# Designing a nanobody against small redox-active disulfide protein 2

The target is small redox-active disulfide protein 2 from Candidatus Kuenenbacteria: MEIQVFGSGCPTCKKLYEMTKQAVLENGLNFEVKHITDVAEIVEMGLLRSPALVIDNEIAVAGRVPSTEELKEIIARHNM

The starting nanobody, numbered sequentially along its chain: QVQLVESGGGLVQAGDSLTLSCAASGRTDLIQAEGWFRQHPGKEREFVASIDVATGDTYYADSVKGRFTISRDDVKNMVYLQMNSLKPEDTAVYYCAAEVLEPRGRPDVLTTYWGQGTQVTVSS

Modelled complex:
């Protein structure tokens, strides 16, 4: 499972990144969470809002920072 | 499914204004955000502006801030890009885009749909 957080330099982008890492840990998983800040990659993914959570090349969250519990659920549903 | 059709492109002079329009049809109730990208000849697509449908929040590329304004008419399912103080470097094909909720039931995802593009040419 490939987990990516998109967005650059903003507090909400950093918050989503850190909370996603925490949610992976709290699920007892060891997947790496990548933080993608490159503008060309953001555009290639077709992202209109920041921050965004992308799992296996599908946009799972955009334009908000979910709770840690919601993030854990999102990650668990994708890990089937 | 959502379909997007851009209009309003054309040839203008540096310093002019132009308004682009994007008409959405299909499952427009599932649109979460809309925006504009542009592609200069021989280059990759770049982000221009977006609007969050639920909140009305707008986002702009640094290169267009203060000159371009995005807005949305929820009743008509139209999104607009008002382009002021146009420069030759704004010459590009402009694409409308929409983030659309895809209810898959395991889990729901967002998919970005694209229009076919409209040419804007700004002569010096």
């Amino acid at each position: 499972m490939e987990i990516q957080v998109f967005g650059s330099g903003c507090p909400t982008c950093k918050k989503l990144y850190e909370m996603t890492k925490q949610a992976v840990l709290e699920n007892g998983l060891n997947f790496e969470v990548k933080h993608i800040t490159d503008v060309a990659e953001i555009v290639e993914m077709g992202l209109l809002r920041s921050p965004a959570l992308v799992i296996d090349n599908e946009i799972a969250v955009a334009g908000r920072v979910p709770s840690t519990e919601e993030l854990k659920e999102i990650i668990a549903r994708h890990n089937m | 499914q959502v379909q997007l059709v851009e209009s309003g492109g054309g040839l203008v002079q540096a310093g002019d204004s132009l308004t682009l329009s994007c008409a959405a049809s299909g499952r427009t109730d599932l649109i979460q955000a809309e925006g504009w990208f542009r592609q200069h000849p021989g280059k990759e697509r770049e982000f221009v502006a977006s609007i969050d449908v639920a909140t009305g929040d707008t986002y702009y590329a640094d290169s267009v801030k203060g000159r371009f304004t995005i807005s949305r008419d929820d009743v008509k399912n139209m999104v607009y890009l008002q382009m002021n103080s146009l420069k030759p470097e704004d010459t590009a094909v402009y694409y409308c885009a929409a983030e659309v909720l895809e209810p898959r039931g395991r889990p729901d995802v967002l998919t970005t749909y694209w229009g076919q593009g409209t040419q804007v040419t700004v002569s010096s």

All structures here are computed, and the binding outcomes derive from them, not from measurements.

## 1. Position 32

True or false: with glutamate in place of Gln32, the nanobody no longer binds as well as the starting design. False; it is predicted to bind better. In CDR1, glutamine only grazes the target's Arg49, whereas the similarly sized but negative glutamate forms a salt bridge with it. This variant becomes the running best.

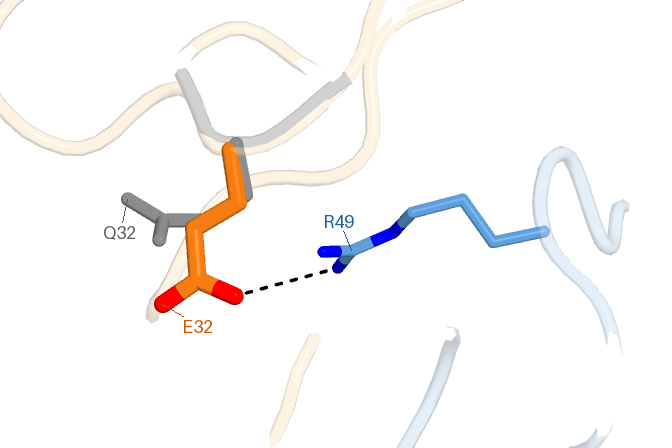
Glutamate (orange, new) in place of Gln32 (gray, old), with the target's Arg49 (blue). Dashes in these pictures mark polar contacts in a single prediction; the text goes by what most predictions agree on, which may be fewer bonds.

## 2. Position 106

What does lysine in place of Arg106 do to target engagement? Probably little. This CDR3 arginine rests against the target's Met80, and lysine finds no lasting partner, so that contact seems dispensable. Arginine stays.

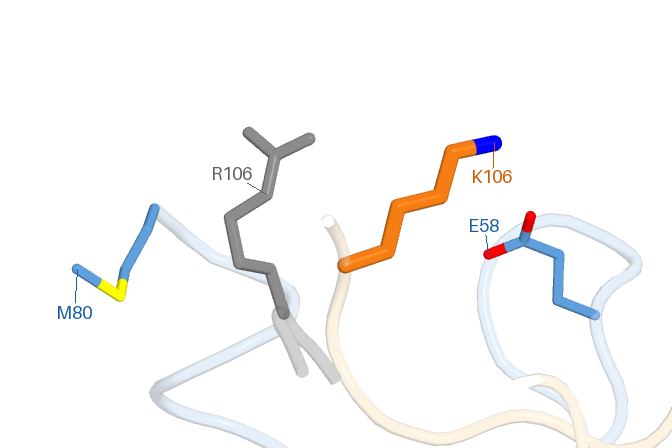
Lysine in place of Arg106, with the target's Glu58 and Met80.

## 3. Positions 105 and 110

With threonine in place of Gly105 and aspartate in place of Leu110, is binding tighter or looser? Far looser, by prediction, so both are dropped. CDR3 position 105 makes no stable contact either way. Asp110 still holds the target's Ile59 and gains a salt bridge with Arg49, but loses Ala62, while the nanobody's Glu99 loses its hydrogen bond to the Arg49 backbone. Placing a charge against hydrophobic residues may be costly, though threonine could also strain the loop.

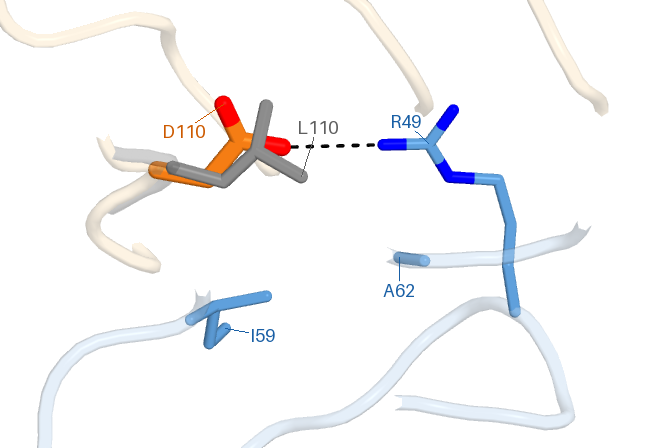
Aspartate in place of Leu110, with the target's Arg49, Ile59 and Ala62.

## 4. Positions 98, 99 and 109

Where does a variant with arginine in place of Ala98, histidine in place of Glu99 and methionine in place of Val109 stand? Far behind the running best in predicted binding. In CDR3, Arg98 merely brushes the target's Leu48, as alanine does, and Met109 reaches beyond Glu58 to Ala60 and His78. His99 bonds to the target's Gly46 backbone but gives up glutamate's salt bridge with Arg49 and hydrogen bonds to the Leu48 and Arg49 backbone. That loss is a plausible cause, though not isolated. None is kept.

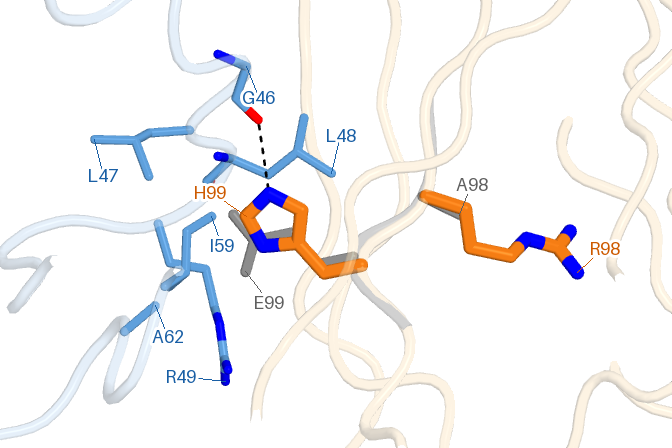
Histidine in place of Glu99 and arginine in place of Ala98, with the target's Gly46 through Arg49.

## 5. Position 57

True or false: serine in place of Asp57 weakens binding. False; the predicted strength is about the same. Neither side chain at this CDR2 position holds on to the target, so the charge appears unimportant. Aspartate remains.

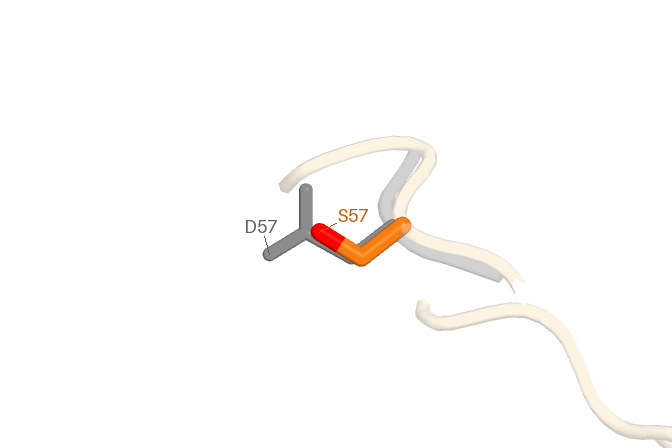
Serine in place of Asp57, with no target residue near enough to draw.

## 6. Positions 52 and 107

What follows from isoleucine in place of Asp52 and methionine in place of Pro107? Weaker predicted engagement, and neither is retained. Met107 lies against the target's Arg77 and His78, just as proline does. In CDR2, Ile52 still touches the target's Arg49 but cannot pair with its charge, making the lost salt bridge the likelier explanation.

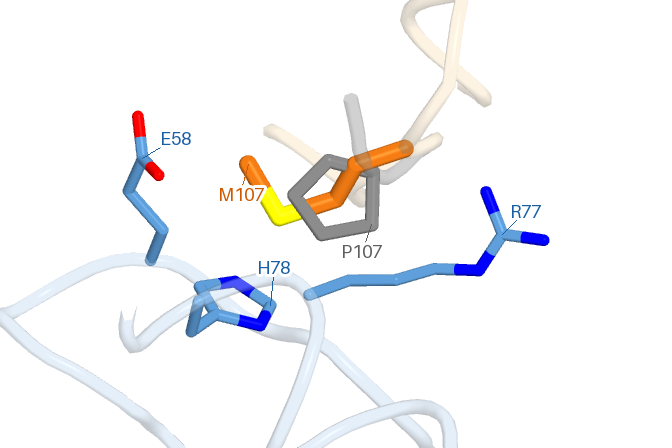
Methionine in place of Pro107, with the target's Glu58, Arg77 and His78.

## 7. Positions 104 and 112

Do lysine in place of Arg104 and glycine in place of Thr112 tighten or loosen binding? They loosen it greatly in the model, and are discarded. Lys104 keeps the positive charge but loses the salt bridge to the target's Glu58, which the nanobody's Arg106 picks up. Gly112 has no side chain to reproduce threonine's packing and hydrogen bond with the target's Gly46. Either CDR3 loss could matter.

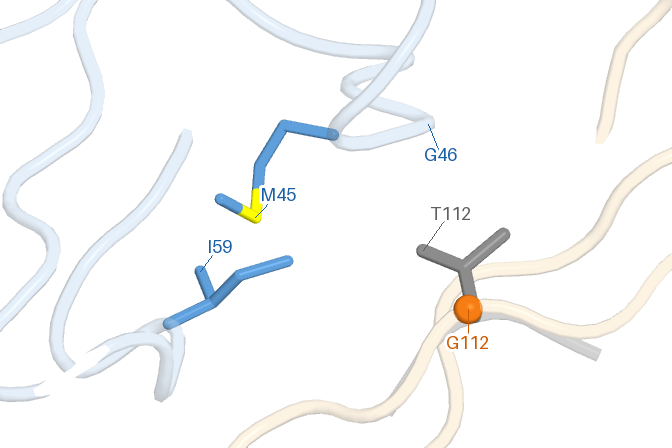
Glycine in place of Thr112, with the target's Met45, Gly46 and Ile59.

## 8. Positions 107 and 108

Where do glycine in place of Pro107 and proline in place of Asp108 put the nanobody? Ahead in predicted binding, as the new running best. Gly107 gives up most of proline's contact with the target's Arg77 and His78, while Pro108, unlike aspartate, lightly touches Ala60 and Arg77. Next door, the nanobody's Arg106 gains salt bridges with the target's Asp56 and Glu58 and a hydrogen bond from its own backbone to Arg77. Flexible glycine beside rigid proline may reshape CDR3 enough to outweigh Glu99 losing its bond to the target's Arg49 backbone.

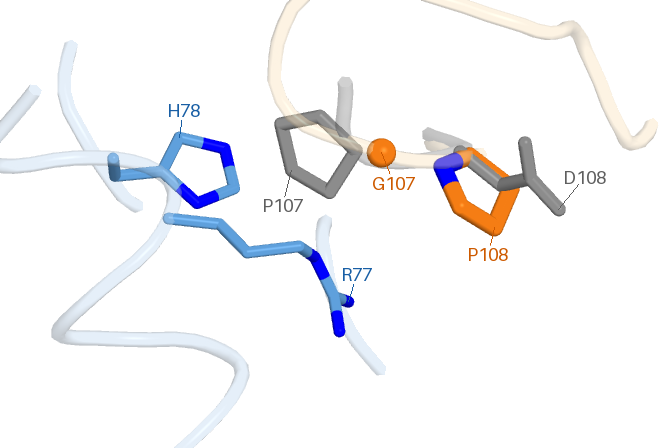
Glycine in place of Pro107 and proline in place of Asp108, with the target's Arg77 and His78.

## 9. Positions 35, 106 and 110

True or false: with histidine in place of Gly35 and tyrosine in place of both Arg106 and Leu110, the nanobody binds less well. True; predicted binding is far worse, and all three are set aside. No reliable complex emerges, so only the old contacts offer clues. Gly35 in CDR1 skims the target's Leu48, Arg106 pairs with Asp56 and Glu58, and Leu110 fits against Ile59 and Ala62. The rings may crowd the interface, and Tyr106 cannot form salt bridges.

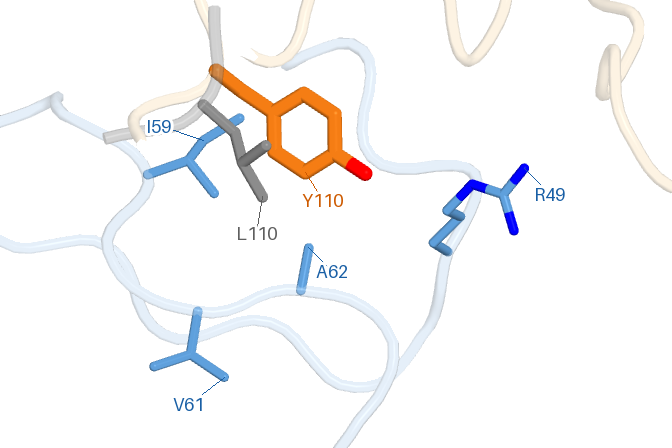
Tyrosine in place of Leu110, with the target's Arg49, Ile59, Val61 and Ala62.

## 10. Positions 103, 106 and 112

What should we expect from tyrosine in place of Pro103, lysine in place of Arg106 and isoleucine in place of Thr112? Probably stronger engagement, and this becomes the running best. Position 103 has no lasting target contact before or after. Lys106 still meets the target's Arg77 and His78 but lacks arginine's salt bridges. Ile112 trades a hydrogen bond to the target's Gly46 for hydrophobic contact with Ile59, while still covering Gly46, and the nanobody's Glu99 regains its bond to the Arg49 backbone. Better packing may explain the gain, but no mutation can be credited alone.

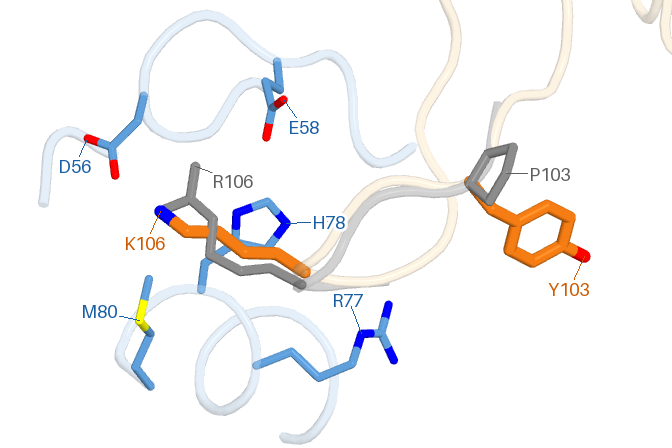
Lysine in place of Arg106 and tyrosine in place of Pro103, with the target's Asp56, Glu58, Arg77 and His78.

## 11. Positions 109 and 112

With methionine in place of Val109 and glutamine in place of Ile112, is the grip tighter or looser? Much looser, as modelled, so neither survives. Met109 again adds the target's Ala60 and His78 to its Glu58 contact. Gln112 still touches Gly46 and Ile59 and adds a hydrogen bond to the Gly46 backbone. These gains do not explain the decline; perhaps the longer side chains fit awkwardly.

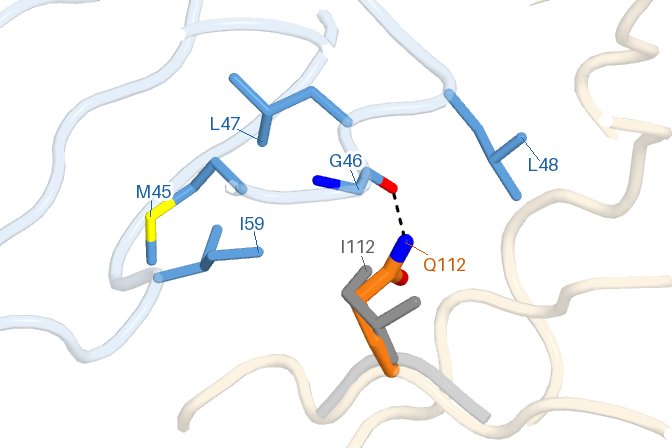
Glutamine in place of Ile112, with the target's Gly46, Leu48 and Ile59.

## 12. Position 99

Where does arginine in place of Glu99 rank? Far behind in predicted binding, without a trustworthy docked structure. Glutamate pairs with the target's Arg49 and accepts backbone hydrogen bonds from Leu48 and Arg49. Arginine's side chain cannot accept those bonds and would probably repel Arg49. Glutamate stays.

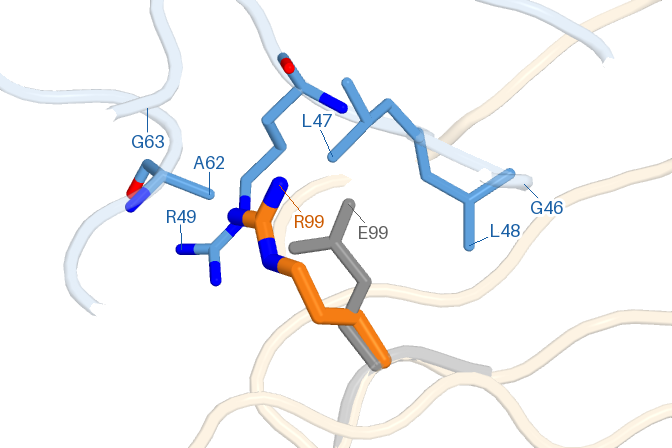
Arginine in place of Glu99, overlaid on the earlier pose, with the target's Gly46 through Arg49.

## 13. Position 35

True or false: phenylalanine in place of Gly35 weakens binding. True, and severely so in the prediction, which settles on no dependable arrangement. Even glycine grazes the target's Leu48, suggesting that a ring would occupy space the leucine needs. Glycine is kept.

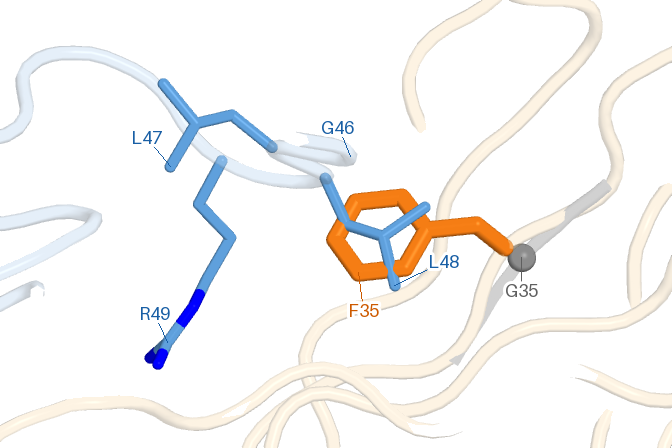
Phenylalanine in place of Gly35, overlaid on the earlier pose, with the target's Gly46 through Arg49.

## 14. Position 108

What is the consequence of valine in place of Pro108? Probably weaker engagement, so proline stays. Valine keeps the faint contact with the target's Ala60 but not that with Arg77. So small a change suggests that proline's main contribution is restraining the CDR3 backbone.

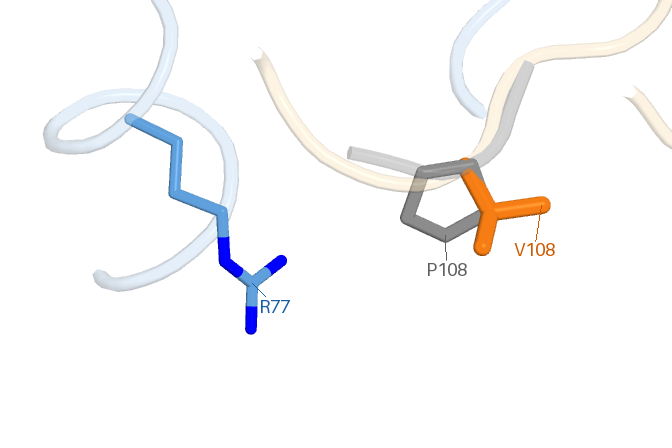
Valine in place of Pro108, with the target's Arg77.

## 15. Positions 106 and 108

Do arginine in place of Lys106 and valine in place of Pro108 make a tighter or a looser binder? Looser, by prediction, and neither is adopted. Arg106 adds a hydrogen bond to the target's His78 backbone, while Val108 again touches only Ala60. Valine alone gives a similar setback, so arginine apparently fails to compensate.

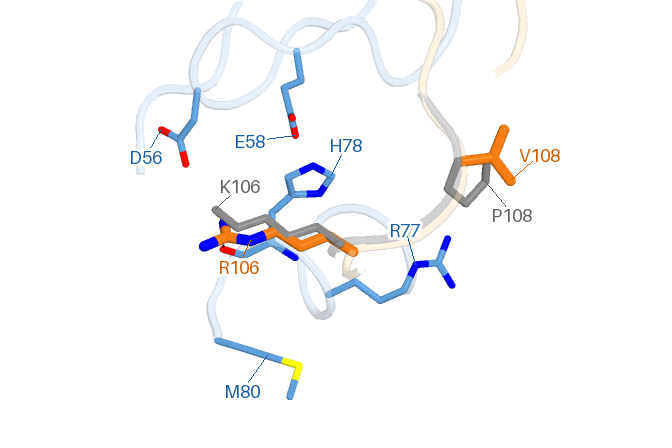
Arginine in place of Lys106 and valine in place of Pro108, with the target's Glu58, Arg77 and His78.

## 16. Position 35

Where does tyrosine in place of Gly35 leave the nanobody? Far behind in predicted binding, with no credible placement on the target. Like phenylalanine, it probably crowds the target's Leu48, where glycine leaves room. The running best is unchanged.

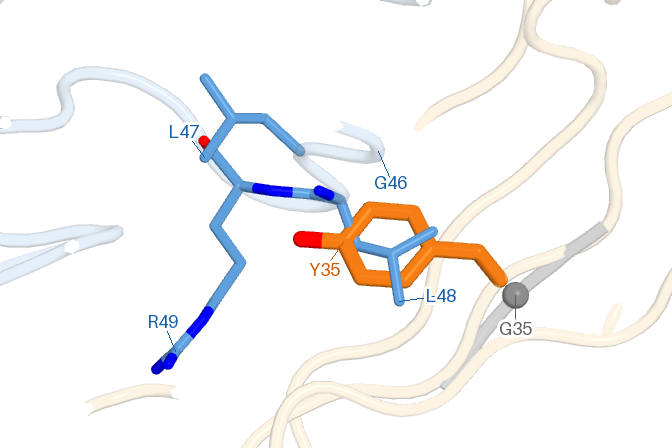
Tyrosine in place of Gly35, overlaid on the earlier pose, with the target's Gly46 through Arg49.

## What the target wants

The best design is variant 10, carrying Glu32, Tyr103, Lys106, Gly107, Pro108 and Ile112. Its interface is modelled with confidence, and it is predicted to bind far better than the start.

Its sequence: QVQLVESGGGLVQAGDSLTLSCAASGRTDLIEAEGWFRQHPGKEREFVASIDVATGDTYYADSVKGRFTISRDDVKNMVYLQMNSLKPEDTAVYYCAAEVLEYRGKGPVLTIYWGQGTQVTVSS

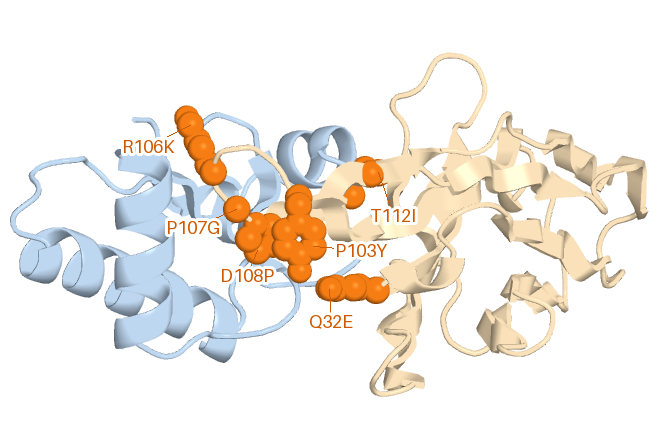
The final complex, with the target pale blue, the nanobody pale orange and the mutated side chains as orange spheres.

The predictions favor surrounding the target's Arg49 with acidic side chains: the nanobody's Glu32, Asp52 and Glu99. The target's Leu48 nestles against Ala33, Phe37 and Ser50, with Gly35 apparently leaving it room.

Along the target's strand, they favor Arg104 and a compact Val109 at Glu58, and hydrophobic Leu110 and Ile112 at Ile59, with Leu110 also pairing backbone to backbone. The Gly107 and Pro108 pair seems to position the loop, where Lys106 meets the target's Arg77 and His78.

They disfavor rings at nanobody position 35, a positive charge at 99 and valine at 108. Aspartate at 110, methionine at 109 and loss of the acid at 52 are suspect too, though seen only alongside other mutations. Extra contacts alone do not ensure better predicted binding.